The target was Toll-like receptor 3.

Target sequence: MKIPSNLSLDTQVLLLQSNLISHTNGELEALVNLTELDFSQNNFSTVEAVGLRSMNHLTTLHLEENQITELPDFCLKNLSNLQELYINHNRINSISAQRLEVFTTC

Starting binder sequence: GKLEVLFNIEDDDGNEIEIELEIDEDDDKVKLVYEDKKSGKKKEIEKPSDDEDVEIETELKLDDDDVLKIIVIGKGKDFRLSMELKKN

All structures and binding outcomes described here were predicted computationally, and none was measured.

## Variant 1: positions 3, 8 and 23

Three binder mutations were combined: leucine 3 to tyrosine and asparagine 8 to aspartate in strand 1, and isoleucine 23 to glutamate in strand 2. The starting design, the initial running best, could not be placed reliably on the target, so the old residues had no assignable contacts. The variant was predicted to bind worse. It was equally hard to place, leaving the cause unknown.

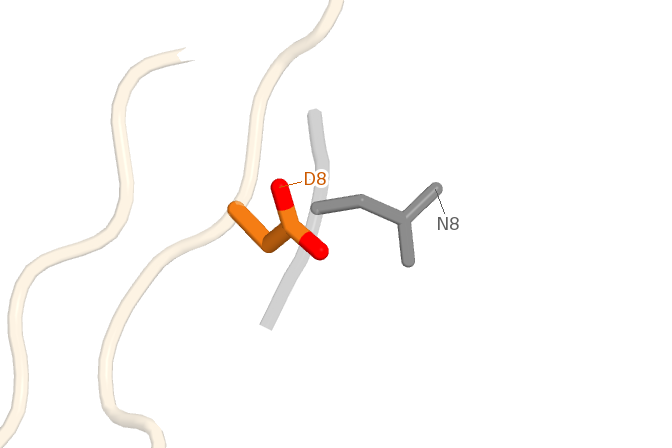
Binder asparagine 8 to aspartate, with the old binder overlaid on the new pose and no target residue near enough to draw; close-ups show old side chains in gray, new ones in orange and target residues in blue. In every panel, a dashed line is a polar contact in that particular model; a bond that most other predictions lack is treated as absent in the text.

## Variant 2: positions 6 and 68

Binder leucine 6 was changed to arginine in strand 1, and leucine 68 to proline in strand 6. Neither leucine had known target partners. The predicted effect was negative. No dependable pose emerged; proline, which lacks a backbone NH, may have disrupted its strand, but the mutations were not tested separately.

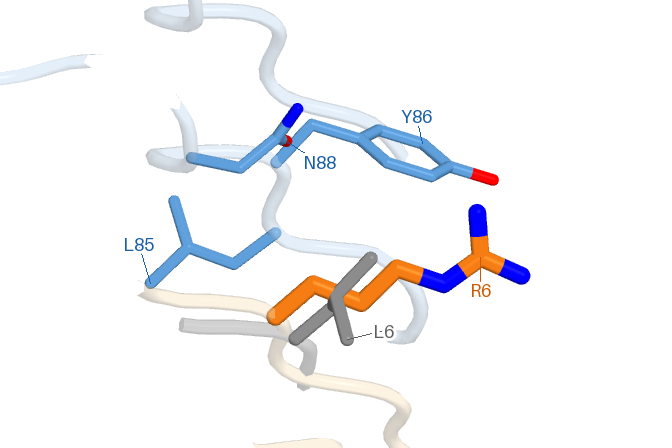
Binder leucine 6 to arginine, with target Leu85, Tyr86 and Asn88.

## Variant 3: positions 8, 18 and 68

This variant changed binder asparagine 8 to aspartate, glutamate 18 to asparagine in strand 2, and leucine 68 to arginine, all at sites without established contacts. Predicted binding was essentially unchanged, and the docking remained uncertain.

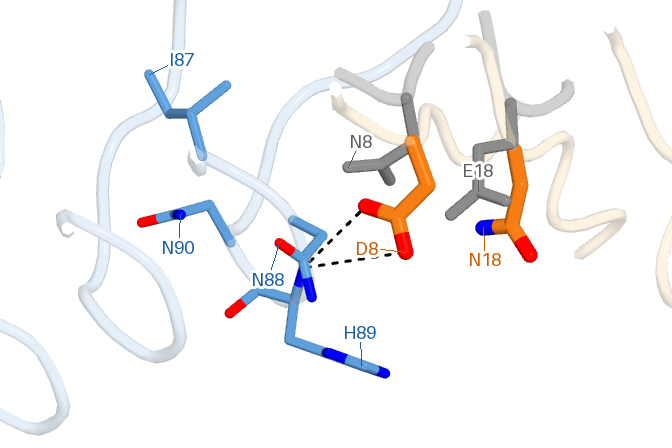
Binder asparagine 8 to aspartate and glutamate 18 to asparagine, with target Ile87, Asn88, His89 and Asn90.

## Variant 4: position 10

Binder glutamate 10, a strand 1 residue with no defined partner, was mutated to alanine. No appreciable change in affinity was expected. Ala10 grazed target Ile92, Asn93 and Ser94, but removing the charge was apparently insufficient by itself.

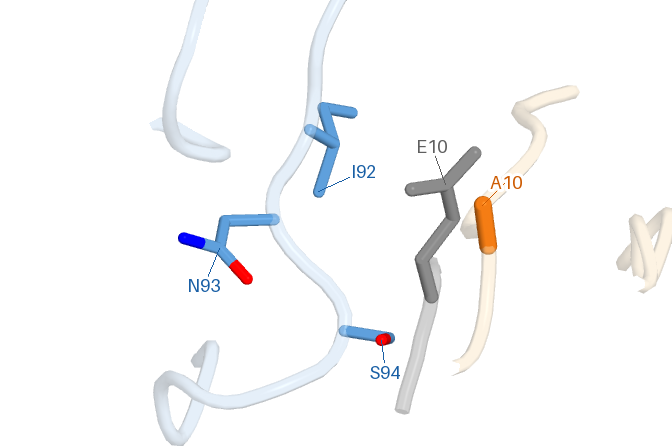
Binder glutamate 10 to alanine, with target Ile92, Asn93 and Ser94.

## Variant 5: positions 6, 10 and 81

Binder leucine 6, glutamate 10 and, in strand 7, leucine 81 were each changed to phenylalanine. Their original contacts were undetermined. The predicted effect was neutral, and the added aromatic surface produced no convincing pose.

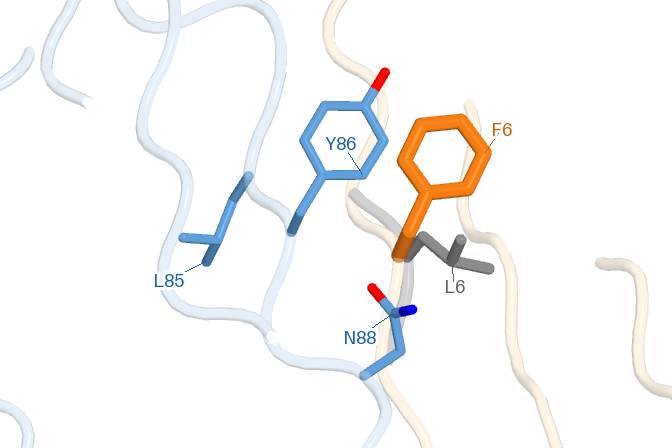
Binder leucine 6 to phenylalanine, with target Leu85, Tyr86 and Asn88.

## Variant 6: positions 4, 81 and 85

Binder glutamate 4 was mutated to asparagine in strand 1, alongside leucine 81 to glycine and leucine 85 to valine in strand 7. None had identifiable contacts. The variant was predicted to bind about as well as the running best, again without a settled orientation.

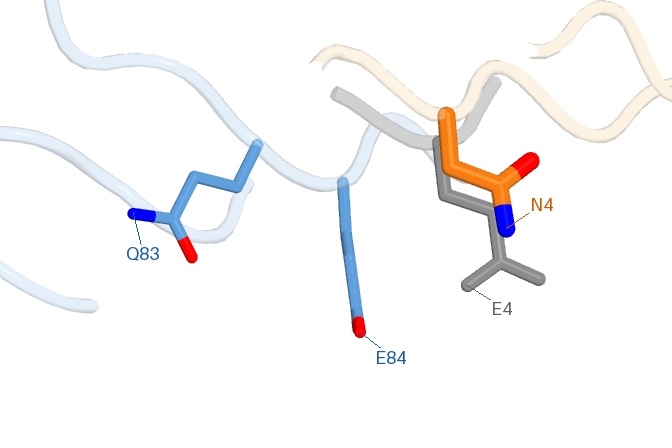
Binder glutamate 4 to asparagine, with target Gln83 and Glu84.

## Variant 7: position 18

Binder glutamate 18, which had no known partner, was shortened to aspartate. This was expected to leave affinity much as it was. The charge was conserved, and the interface stayed undefined.

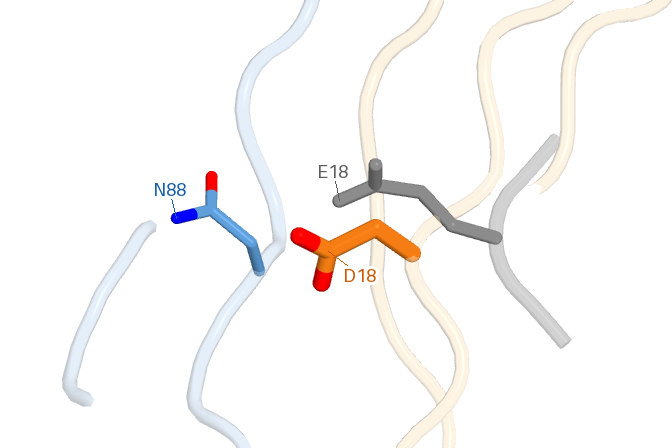
Binder glutamate 18 to aspartate, with target Asn88.

## Variant 8: positions 79 and 81

In strand 7, binder phenylalanine 79 was changed to methionine and leucine 81 to valine, both without prior assignable contacts. Predicted binding held level. Both sites remained hydrophobic, and the pose remained unresolved.

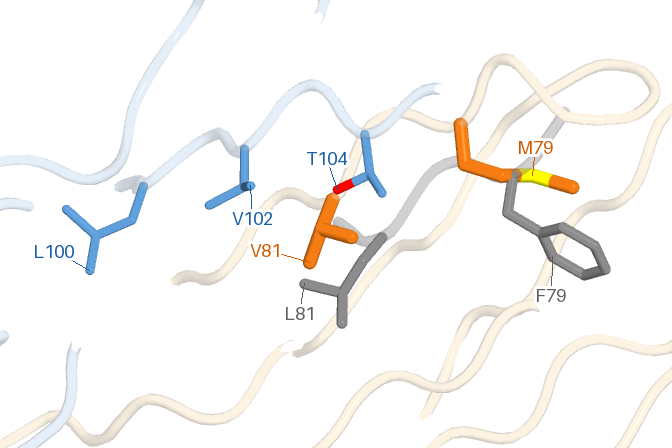
Binder phenylalanine 79 to methionine and leucine 81 to valine, with target Leu100, Val102 and Thr104.

## Variant 9: position 81

Binder leucine 81, still without a defined partner, was mutated to lysine. The mutation was expected to reduce affinity. No reliable contacts explained this, but since phenylalanine, glycine and valine had appeared in neutral combinations, the charge may have been the liability.

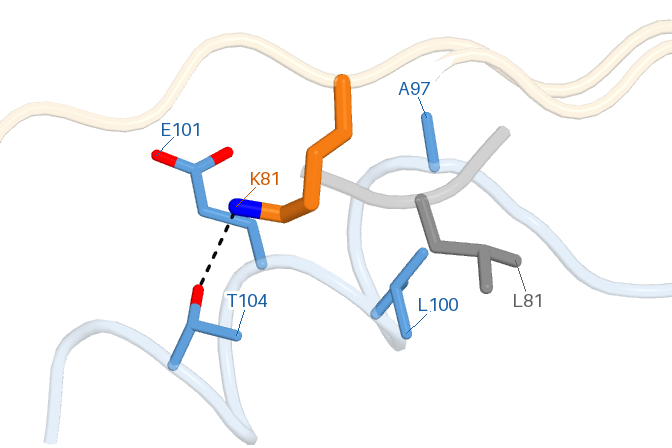
Binder leucine 81 to lysine, with the old binder overlaid on the new pose, and target Ala97, Leu100, Glu101 and Thr104.

## Variant 10: positions 2 and 8

Binder lysine 2 was changed to serine and asparagine 8 to tyrosine, at strand 1 sites whose contacts were unknown. Together they had a negative predicted effect. Without a trustworthy pose, neither could be singled out.

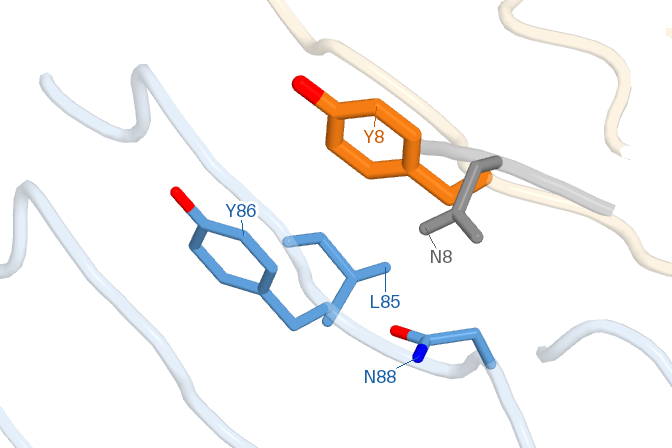
Binder asparagine 8 to tyrosine, with the old binder overlaid on the new pose, and target Leu85, Tyr86 and Asn88.

## Variant 11: position 5

Binder valine 5, also without established contacts, was mutated to serine. The variant was predicted to bind worse. Its placement was uncertain, although exchanging a hydrophobic, strand-favoring residue for a small polar one could have weakened either packing or strand 1 itself.

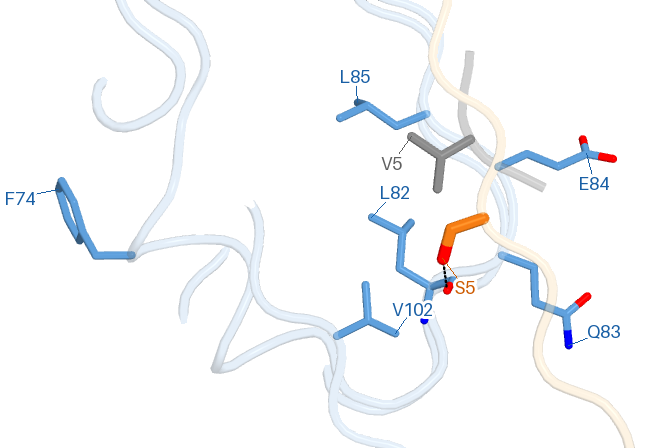
Binder valine 5 to serine, with target Phe74, Leu82, Leu85 and Val102 among the residues drawn.

## Variant 12: positions 4 and 10

Binder glutamate 4 was changed to leucine and glutamate 10 to isoleucine; neither glutamate had a defined contact. The variant was predicted to bind far better and became the running best.

A clear interface now appeared. Binder Leu4 formed backbone-to-backbone hydrogen bonds with target Gln83 and Leu85 and packed against Tyr86, while binder Ile10 bonded similarly to target Ile92 and Ser94. Strand 1 thus lay along the target like an added β-strand. Hydrophobic residues suited to strands probably favored this pairing, and removing Glu4 may have relieved repulsion from target Glu84. Charge removal alone seemed inadequate, given the neutral variants with Asn4, Ala10 or Phe10. Neither mutation was isolated, so the gain belonged to the pair.

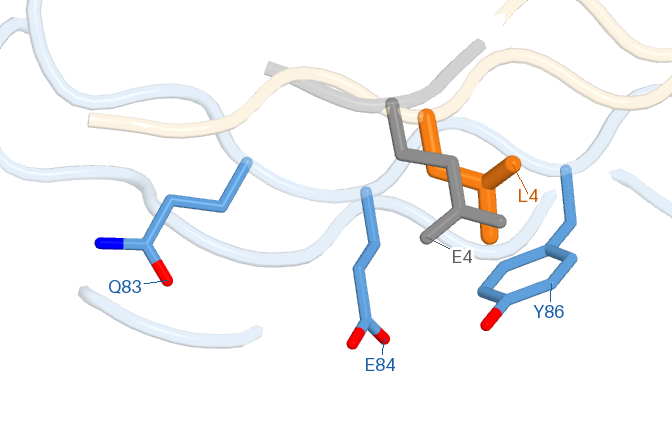
Binder glutamate 4 to leucine, with target Gln83, Glu84 and Tyr86.

## Variant 13: positions 5, 8 and 78

Binder valine 5 was mutated to isoleucine, asparagine 8 to aspartate and, in strand 7, aspartate 78 to asparagine. Val5 had packed against target Leu85. Asn8 had rested on target Asn88 and His89 and hydrogen-bonded to the backbone of His89 and Asn90. Asp78 had contacted target Phe103 and hydrogen-bonded to Thr104. The combination was expected to enhance affinity, and all three mutations entered the running best.

Binder Ile5 reached target Leu100 as well as Leu85. Binder Asp8 retained only the Asn88 packing and the His89 backbone bond, and binder Asn78 only the Phe103 contact. Fuller hydrophobic packing at position 5 was a plausible explanation, consistent with the predicted loss for serine, but was not tested alone. Asp8 had now appeared in negative, neutral and positive combinations, so its own contribution was unclear.

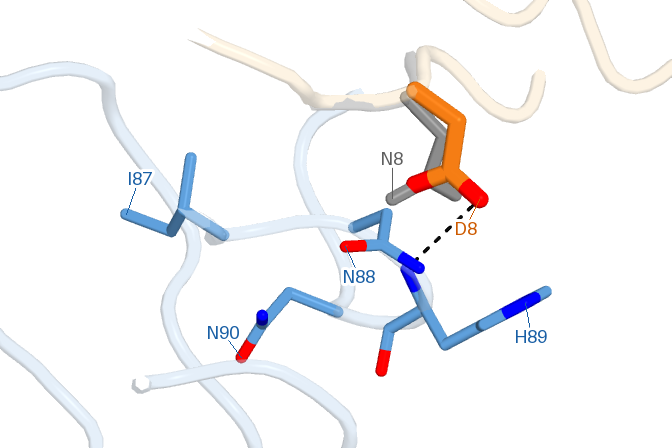
Binder asparagine 8 to aspartate, with target Ile87, Asn88, His89 and Asn90.

## Variant 14: position 9

Binder isoleucine 9, which lay against target Ile92, Asn93 and Ser94, was changed to valine. The predicted effect was positive, and the mutation was carried into the running best. Val9 kept the contact with target Ile92 and exchanged the two polar neighbors for Ile95. The smaller side chain, still β-branched, probably fitted better against these two isoleucines of the target loop.

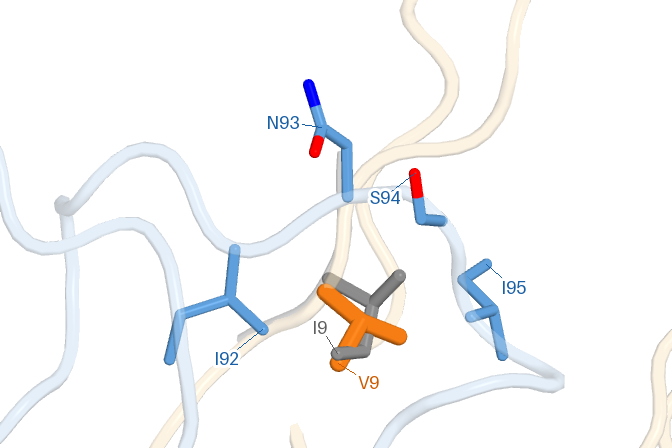
Binder isoleucine 9 to valine, with target Ile92, Asn93, Ser94 and Ile95.

## Variant 15: positions 7, 77 and 84

Binder phenylalanine 7 was mutated to valine in strand 1, lysine 77 to histidine in a loop, and glutamate 84 to threonine in strand 7. Phe7 had packed against target Leu71 and Ile87. Lys77 had only brushed target Ser80 and Val102, and binder Glu84 had just skimmed target Ser96. This variant was predicted to bind far worse and was not retained.

Binder Val7 kept target Leu71 but lost Ile87. Binder His77 gained a backbone hydrogen bond to target Thr104, binder Thr84 lightly touched target Ala97, and binder Val9 regained target Asn93. Losing the aromatic ring from a hydrophobic patch was the likeliest cause, although the other mutations could have contributed.

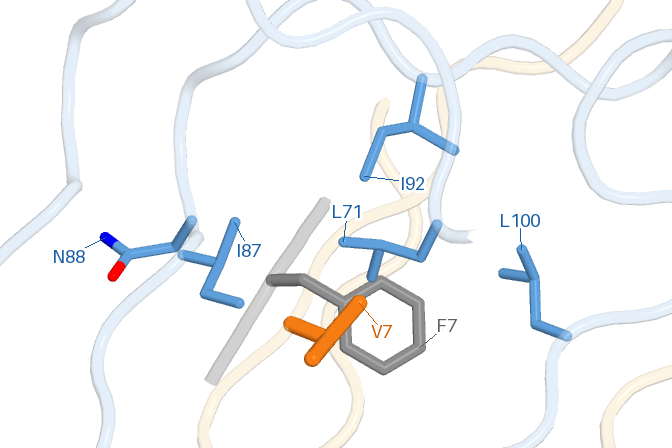
Binder phenylalanine 7 to valine, with target Leu71, Ile87, Asn88, Ile92 and Leu100.

## Variant 16: positions 16 and 80

Binder glutamate 16 was changed to aspartate in strand 2, and arginine 80 to glutamate in strand 7. Glu16 had made marginal contact with target His89, whereas Arg80 had packed against target Glu101 and formed a salt bridge with it. The pair was expected to reduce affinity and was set aside.

Binder Asp16 had no persistent target contact. Binder Glu80 found a new salt bridge with target Arg99 but sat close to the negative Glu101. That repulsion and the lost arginine contacts probably outweighed the new bridge, though a contribution from position 16 could not be excluded.

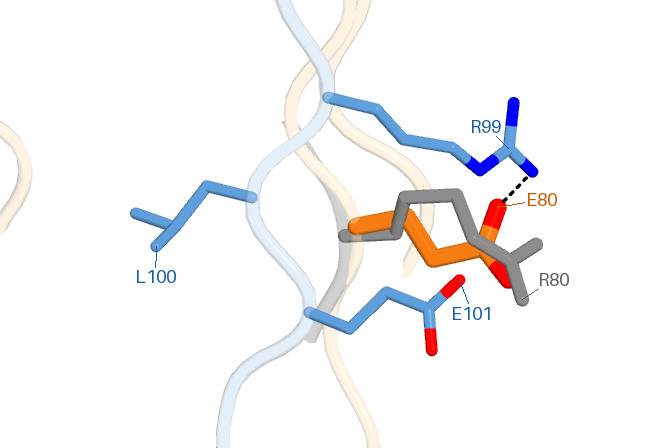
Binder arginine 80 to glutamate, with target Arg99, Leu100 and Glu101.

## What the predictions favored

The best design overall was variant 14, carrying Leu4, Ile5, Asp8, Val9, Ile10 and Asn78. It had a confidently modelled interface and was predicted to bind far better than the starting design.

Final binder sequence: GKLLILFDVIDDDGNEIEIELEIDEDDDKVKLVYEDKKSGKKKEIEKPSDDEDVEIETELKLDDDDVLKIIVIGKGKNFRLSMELKKN

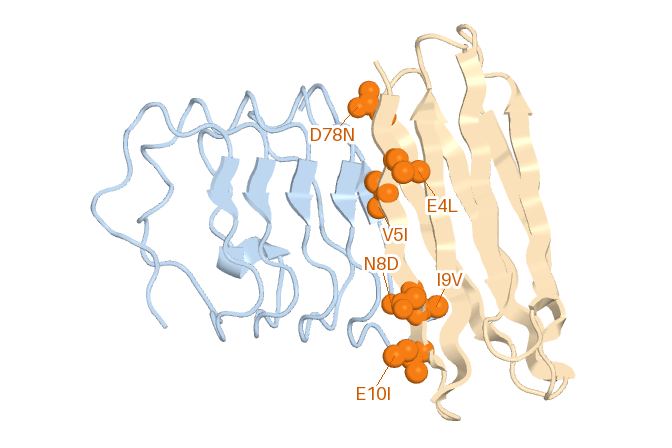
The final complex, with the target in pale blue, the binder in pale orange and side chains differing from the start as orange spheres.

The predictions favored a binder that paired two strands with the target backbone. In strand 1, Leu4, Leu6 and Ile10 bonded along target residues 83 to 92; in strand 7, Phe79 and Leu81 bonded to target Val102 and Leu100.

Hydrophobic side chains supported this pairing: leucine at binder position 4 together with isoleucine at 10, isoleucine at 5 against target Leu85 and Leu100, a large aromatic at 7 against target Leu71 and Ile87, and a compact valine at 9 against target Ile92 and Ile95. Binder Leu3, Met83 and Leu85 added further packing, while Arg80 complemented target Glu101.

The predictions argued against keeping both glutamates at binder positions 4 and 10, and against serine at 5 or lysine at 81. Less certainly, because these mutations came in combinations, they disfavored shrinking Phe7 or reversing the charge at position 80.